# Fitting a minibinder to a lipocalin-like protein from Acinetobacter

How do you cover an oily patch when charges crowd around it? That was the problem posed by this site on a lipocalin-like domain-containing protein from Acinetobacter, where aromatic and aliphatic side chains lay among lysines, arginines and acids. Every structure and binding effect we will discuss came from computation, with nothing measured.

The target sequence: MNISWLKFLFLFLLISYTHAETNLIGIWQGVYENQKVKMPQDRFKECLIKNRTLTISTTNIVDEIKSFTCDLGNGKYSRFENWQKRSEIDSIIEKENYYLVHYSHCWFNCYEKYKKKDQSSIALEYKNDISIFTKIK

The starting binder, 72 residues long: MTLTAIRRVADAVQDEHPDAVIDVLDQDDAGFVRIRIRVGGDEIPVRVSTDLSPEEVAAALRAFRDFLRSSR

Computed backbone of the complex, before any changes:
């Protein structure tokens, strides 16, 4: 058995694995797609998502909101402190219409679906709330 | 709004979803009221201006609470 052939096969497997995870891996910026900001709660939701990023690697996701000032107009506003949550990942499995993310420290089989909206956008859903992100790196 | 009035609003918002604890702490030198929202092991410190109406305070607390409840 040729050692060079084993290195070649191993490299091929690594390239395939990395390619499958490369599209989700990166930095994702929250976007606000509701075009009507009628109520103060909608304005606060807009402020939150516009300051939210997901940094996704093969081993973890860092969900972060940078501190911001949310202005309601007329000089009324609130301030939000930095917030961050790190989640360790066991695996990422790509499906046709979503990525299935397995978290490491869940007592039950914890899966999260990162739905594909298009080539550079994903969606996270919780009950009736949808968070949309676009890839920036 | 007064600190006491903000506490009343926070208590009403907390009653909507008791799993999201809302603690109204104090007022800082700039006139902001410091509030802590906690769901499970996650928490967000929030500062609201006393210039907000009760409806606007409730809207802020609901938005930040709903974020924490959705983020796990």
């Amino acid at each position: 058995m040729n050692i060079s052939w084993l290195k070649f096969l191993f490299l091929f497997l690594l390239i395939s694995y990395t390619h499958a995870e490369t599209n989700l891996i990166g930095i994702w910026q929250g976007v606000y797609e509701n075009q009507k900001v009628k109520m103060p709660q909608d304005r606060f939701k807009e402020c939150l998502i516009k300051n939210r990023t997901l940094t996704i690697s093969t081993t973890n996701i860092v969900d972060e909101i940078k501190s911001f000032t949310c202005d309601l107009g007329n000089g009324k506003y609130s301030r939000f402190e930095n917030w961050q949550k790190r989640s360790e990942i066991d695996s990422i499995i790509e499906k046709e219409n979503y990525y299935l993310v397995h978290y490491s420290h869940c007592w039950f089989n914890c899966y999260e679906k990162y739905k594909k909206k298009d080539q550079s956008s994903i969606a996270l859903e919780y009950k009736n709330d949808i968070s949309i992100f676009t890839k920036i790196k | 709004m007064t600190l006491t009035a903000i506490r009343r609003v926070a208590d009403a918002v907390q009653d909507e979803h008791p799993d999201a604890v809302i603690d109204v702490l104090d007022q800082d030198d700039a006139g902001f009221v410091r509030i802590r929202i906690r769901v499970g092991g996650d928490e967000i410190p929030v500062r609201v201006s006393t210039d907000l109406s009760p409806e606007e305070v409730a809207a802020a607390l609901r938005a930040f609470r709903d974020f924490l409840r959705s983020s796990r």

The binder met the target mainly through its second helix and third strand, the strand forming backbone hydrogen bonds with target R79 and E81. Each variant put a replacement into the template, meaning the best design up to that point, and was compared with it.

## A63M

We begin on the binder's second helix, where A63 rested against target F44. The complex with the A63M variant was predicted to hold far less tightly than the template's. Methionine reached further, to target K45 and L48, but contacts elsewhere shifted. Perhaps its bulk kept the helix from sitting close.

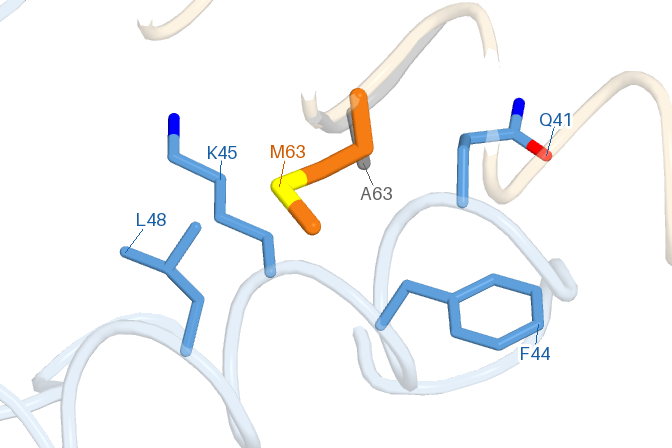
A63M near target F44, K45 and L48, with the old side chain gray, the new one orange and target residues blue. Throughout, dashed lines are the polar contacts of just the one model drawn; the text follows the consensus of the predictions, so the two can differ.

## I44W

On the binder's third strand, I44 lay against target F80 and W83. With I44W in place, modelled binding was weaker. Tryptophan kept target W83, reached L48 and I65, and hydrogen-bonded to the E81 backbone, but left F80. The compact isoleucine probably fitted this aromatic surface better.

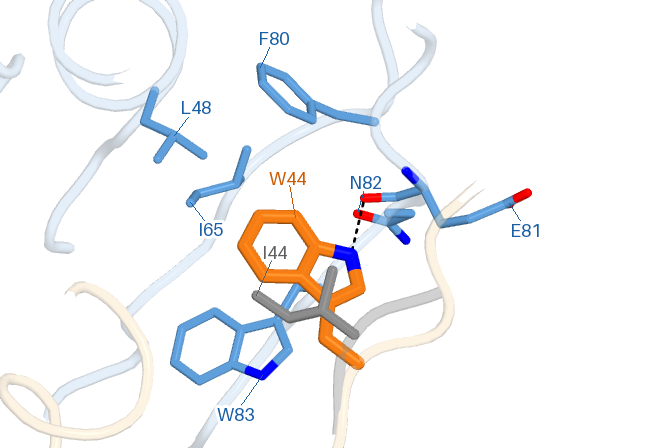
I44W with target L48, I65, F80, E81 and W83.

## F64I

Back on the helix, binder F64 nestled among target F44, L48 and F80. The F64I change hurt predicted binding badly. No reliable arrangement of the complex emerged, which suggested that a shorter, branched side chain could not stand in for a flat ring, however hydrophobic it was.

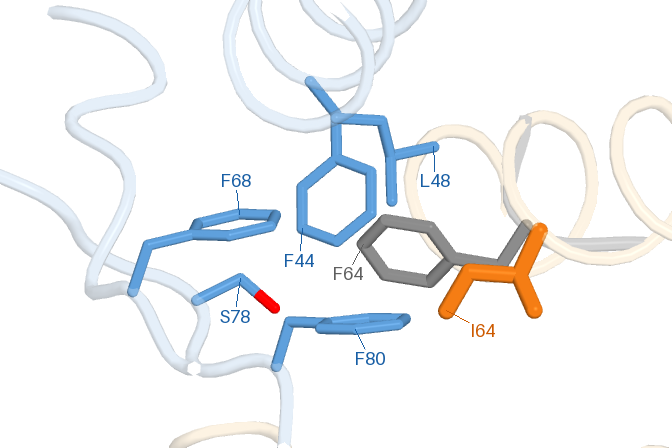
F64I among target F44, L48, F68 and F80.

## E56I

Binder E56 touched target P40, L72 and K76, forming a salt bridge with the lysine. Carrying E56I, the binder was expected to be weaker than the template. Isoleucine kept target P40 and L72 and added F44, but that apparently did not repay the lost charge pair.

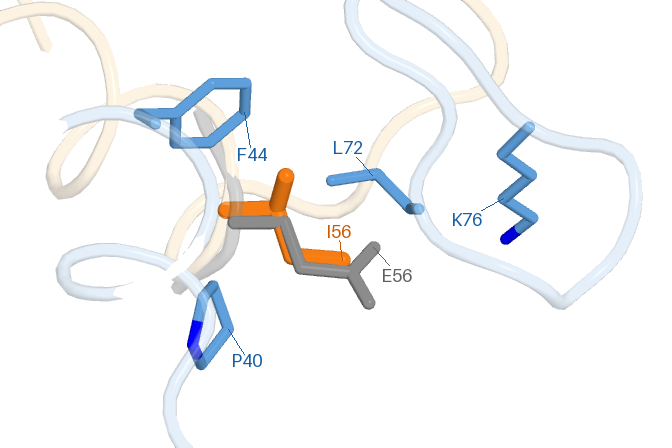
E56I beside target P40, F44, L72 and K76.

## L52I

In the loop before that helix, binder L52 leaned on target K76. The L52I variant formed a far looser predicted complex. Isoleucine touched target L72 as well as K76, yet the salt bridge from binder E56 disappeared. Moving the branch closer to the backbone may have disturbed the loop and the neighbouring charge pair.

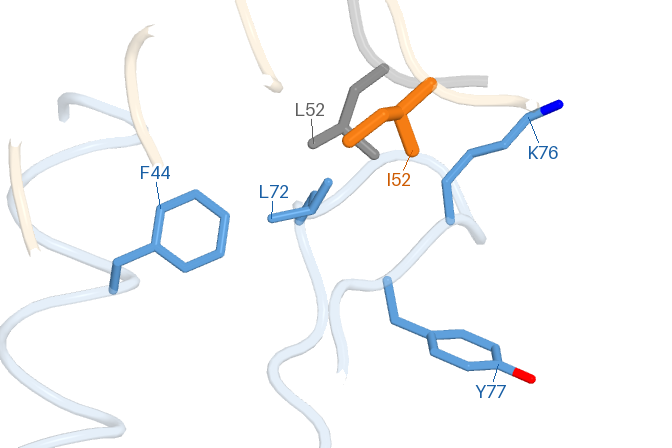
L52I near target L72, K76 and Y77.

## S70R

Near the helix's far end, binder S70 contacted target Y126. With S70R in place, computed binding was stronger. Arginine kept the tyrosine contact and formed a salt bridge with target D63, which probably outweighed its closeness to the positive target R52. Binder R69 also no longer sat near the like charge of target K127. This variant became the template.

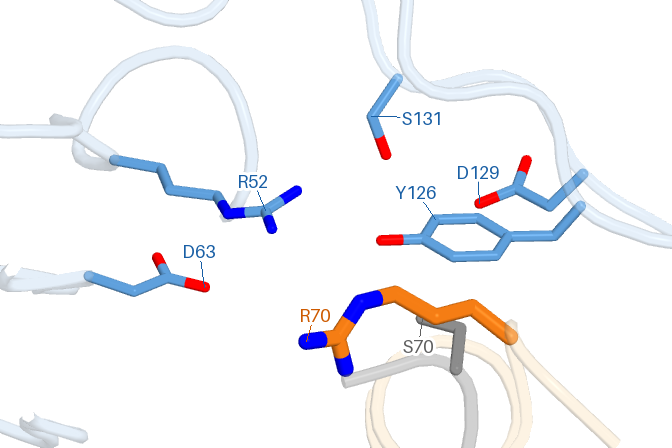
S70R with target R52, D63, Y126 and D129.

## R69D

Next door, binder R69 now had no lasting partner on the target. The R69D change hurt predicted binding. Position 69 gained a salt bridge with target K127 and a backbone hydrogen bond to Y126, so the contacts did not explain the loss. The template kept its arginine.

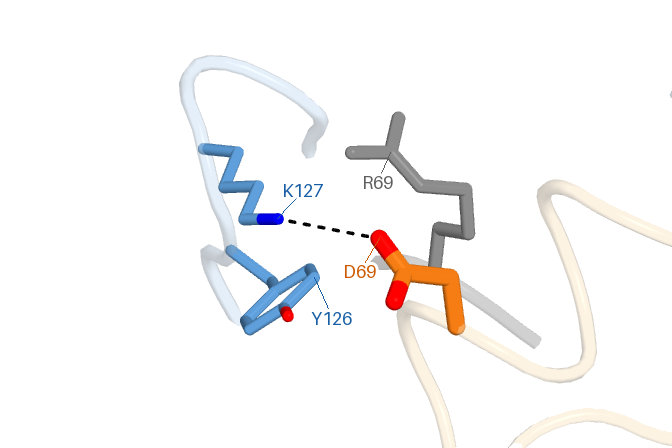
R69D beside target Y126 and K127.

## F67D

Binder F67 sat among target L48, R52, I65 and W83. Carrying F67D, the binder was predicted to be far weaker, and it could not be placed on the target with confidence. Even with an arginine nearby, burying a carboxylate in this largely oily pocket was probably too costly.

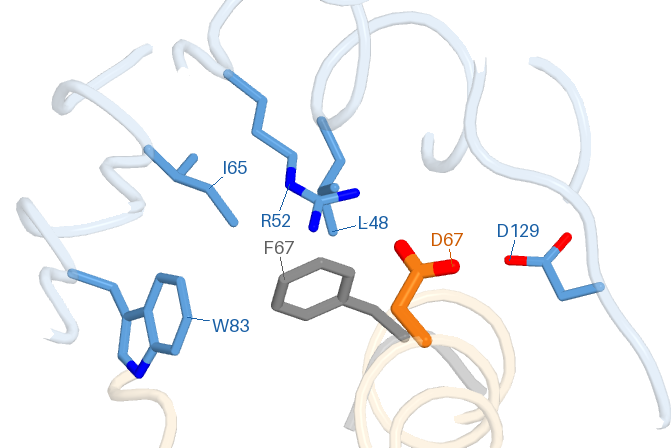
F67D, laid onto the earlier design's pose, among target L48, R52, I65 and W83.

## F67Q

What about a neutral, polar side chain in place of that same ring? The modelled complex with the F67Q variant was far less tight than the template's, and its arrangement was again uncertain. Charge alone therefore seemed an insufficient explanation: both replacements had removed a broad hydrophobic face.

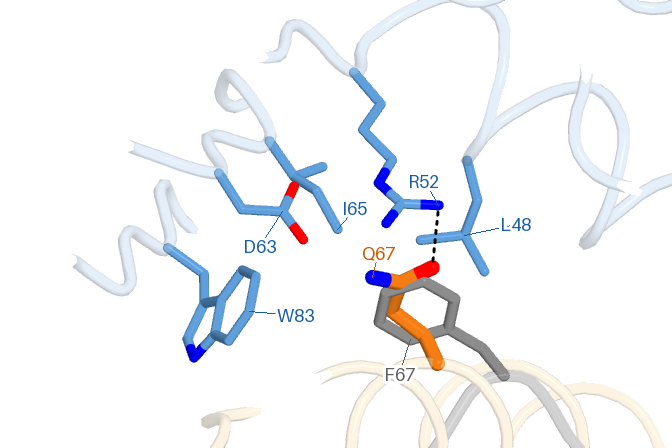
F67Q among target L48, R52, I65 and W83.

## F32W

On the binder's second strand, F32 lay across target Y77, S78 and R79. With F32W in place, predicted binding was weaker. Tryptophan retained target Y77 and S78 but lost R79, while binder R47 stopped leaning on target E81. The larger ring may have sat awkwardly beside the paired strands.

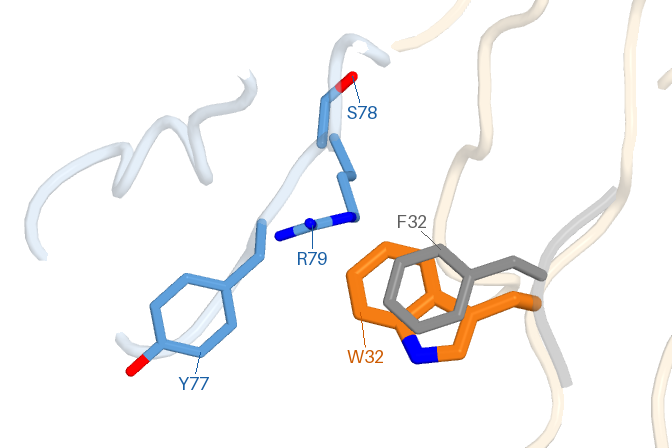
F32W against target Y77, S78 and R79.

## A59G

Binder A59 faced P40, Q41 and F44 on a target helix. The A59G change helped computed binding. Glycine only grazed those residues, but binder A63 now reached target K45 and binder V46 met target F80, although binder I44 and L52 each gave up some contact. Removing the methyl group may have let the helices settle together, despite glycine's usual cost to helix stability. The template now carried S70R+A59G.

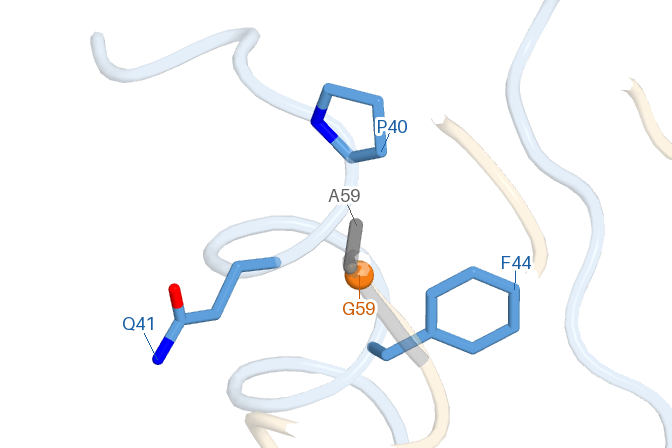
A59G facing target P40, Q41 and F44.

## R70D

Now return to binder R70, which touched target Y126 and paired with D63, close to R52. Carrying R70D, the binder was expected to be weaker. Aspartate kept the tyrosine contact, but lost the salt bridge and lay near the negative target D129. Taken with the serine result, this suggested that the nearby acids favored a positive partner.

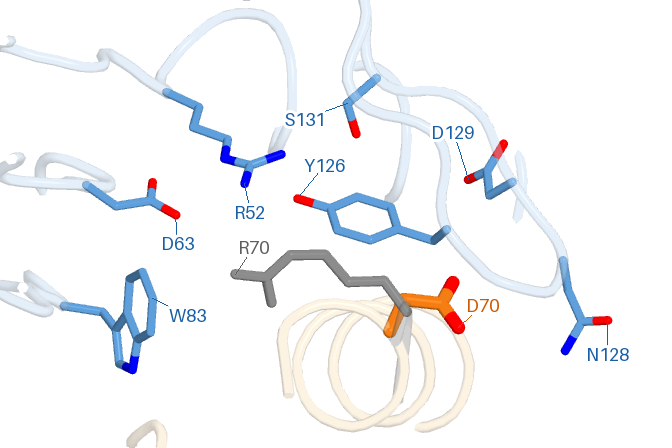
R70D with target R52, D63, Y126 and D129.

## D42Q

On the third strand, binder D42 formed a salt bridge with target K85. The D42Q variant was predicted to bind less tightly than the template. Glutamine still touched the lysine, and binder S71 gained a backbone hydrogen bond to it, but these neutral interactions apparently could not replace the charge pair.

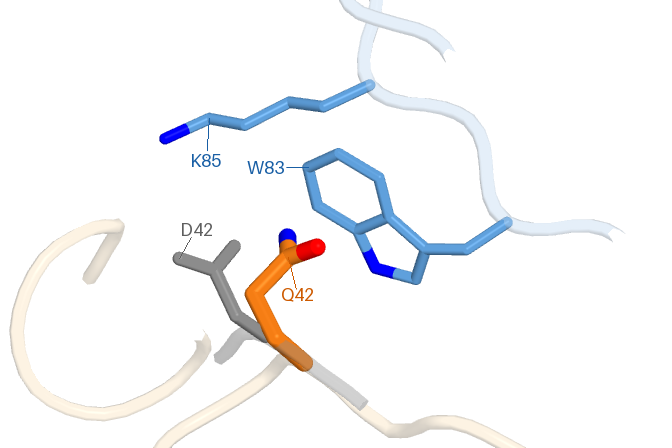
D42Q near target W83 and K85.

## V48A

Further along that strand, binder V48 only brushed target S78. With V48A in place, modelled binding was far weaker. Alanine made no persistent target contact, but so small a loss hardly explained the result. Valine favors strands and may have supported the binder's own fold.

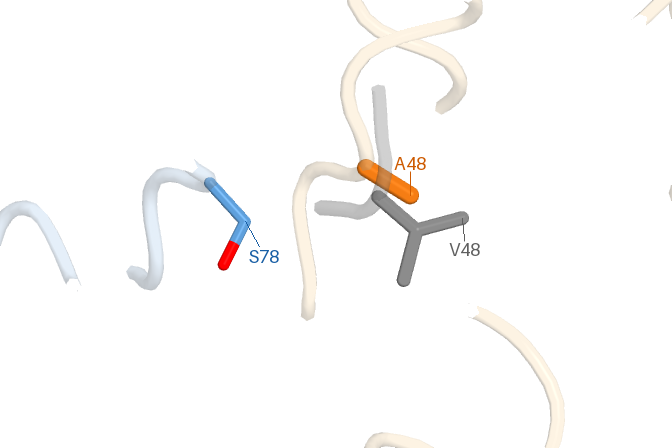
V48A beside target S78.

## L68F

Binder L68, on the helix, made only glancing contact with target W83. The L68F change hurt predicted binding greatly. The ring reached target I65, F80 and W83, but binder I44 lost target W83 and binder F64 lost target F68. The newcomer probably crowded neighbours that were already well placed.

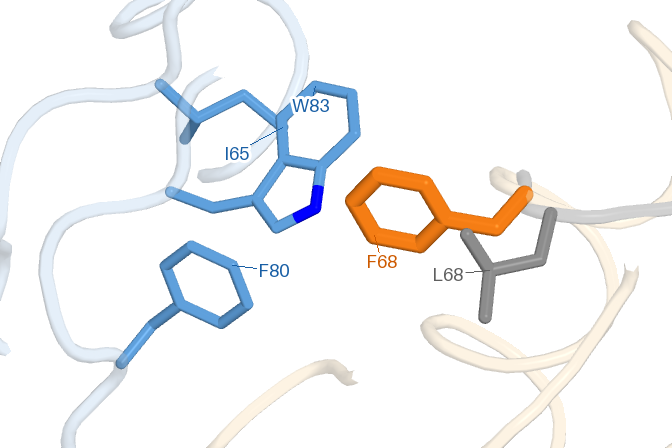
L68F with target I65, F80 and W83.

## E56F

In this template, binder E56 touched target P40 and L72, hydrogen-bonded to N74 and paired with K76. Carrying E56F, the binder was predicted to be far weaker, with no dependable docking arrangement. Like isoleucine, phenylalanine removed the charge, and its bulk may have added a further penalty.

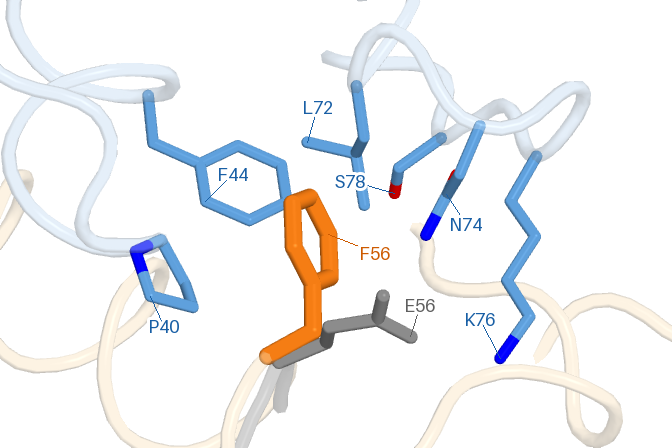
E56F, laid onto the earlier design's pose, near target P40, L72, N74 and K76.

## F64Y

Binder F64 now lay against target L48, F68 and F80. The complex with the F64Y variant was computed to hold more tightly than the template's. Tyrosine kept those contacts, touched target F44 and hydrogen-bonded to S78, while binder S49 gained hydrogen bonds to the backbone of target G75 and Y77. Unlike isoleucine, tyrosine preserved the ring, and its hydroxyl probably helped fix that ring in place. The template became S70R+A59G+F64Y.

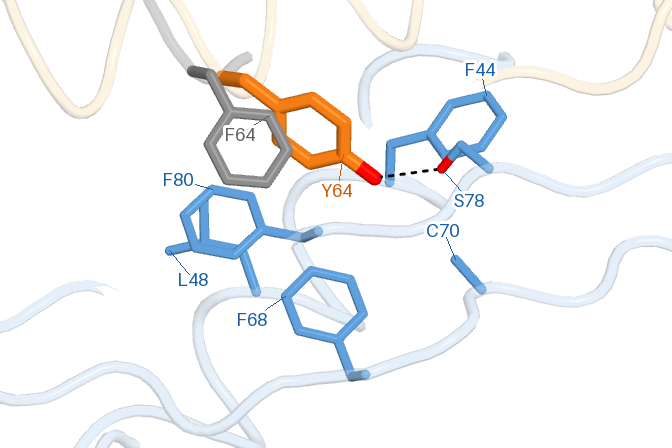
F64Y among target F44, L48, F68, S78 and F80.

## D51E

In the binder's loop, D51 touched target G75. With D51E in place, predicted binding was about the same. The longer acid also reached target K76, though without forming a salt bridge, and the extra contact apparently added little. The template stayed unchanged.

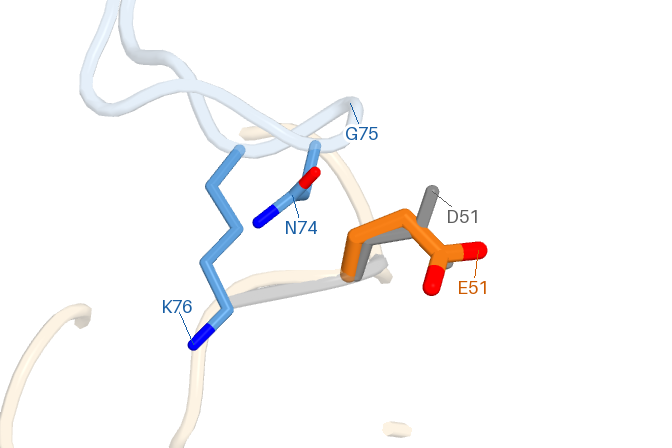
D51E near target N74, G75 and K76.

## D51A

And what if that aspartate beside target G75 lost its charge altogether? The D51A change was neutral for predicted binding. Alanine touched target K76 instead, suggesting that neither charge nor length mattered much here. The template kept D51.

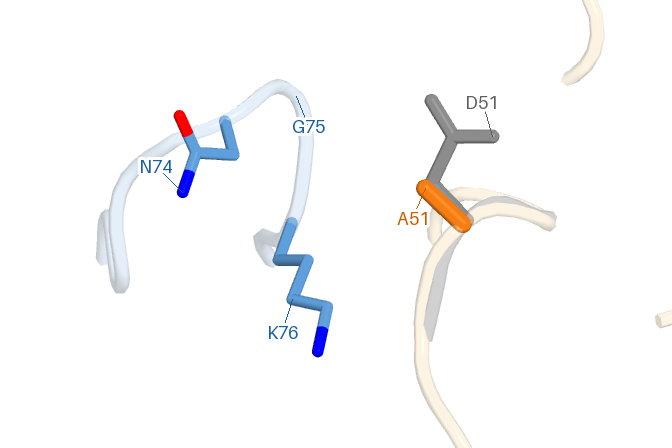
D51A near target N74, G75 and K76.

## What this target wanted from a binder

The best design carried S70R+A59G+F64Y. It was predicted to bind far better than the starting binder, and its interface was modelled with confidence.

Its sequence: MTLTAIRRVADAVQDEHPDAVIDVLDQDDAGFVRIRIRVGGDEIPVRVSTDLSPEEVAGALRAYRDFLRRSR

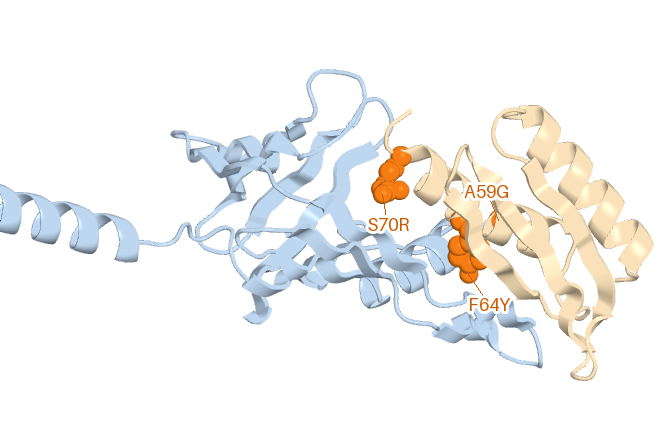
The whole final complex, with the target pale blue, the binder pale orange and the side chains that differ from the start as orange spheres.

The predictions favored aromatic rings at the centre of the binder's helix: tyrosine at 64, covering the oily patch and hydrogen-bonding to target S78, and phenylalanine at 67, against target L48, I65 and W83. Facing target F44, they favored small residues, glycine at 59 and alanine at 63. Around that centre they favored matched charges, with binder D42 meeting target K85, binder E56 meeting target K76, and binder R70 meeting target D63.

The binder's third strand retained its backbone pairing with target R79 and E81, and the predictions preferred keeping binder F32, I44, V48, L52, L68 and R69 over the replacements tried. Position 51 was tolerant. What they disfavored was losing either central ring, removing or reversing the paired charges, trimming V48, and adding bulk at binder positions 32, 44, 63 or 68, even when the larger side chain touched more of the target.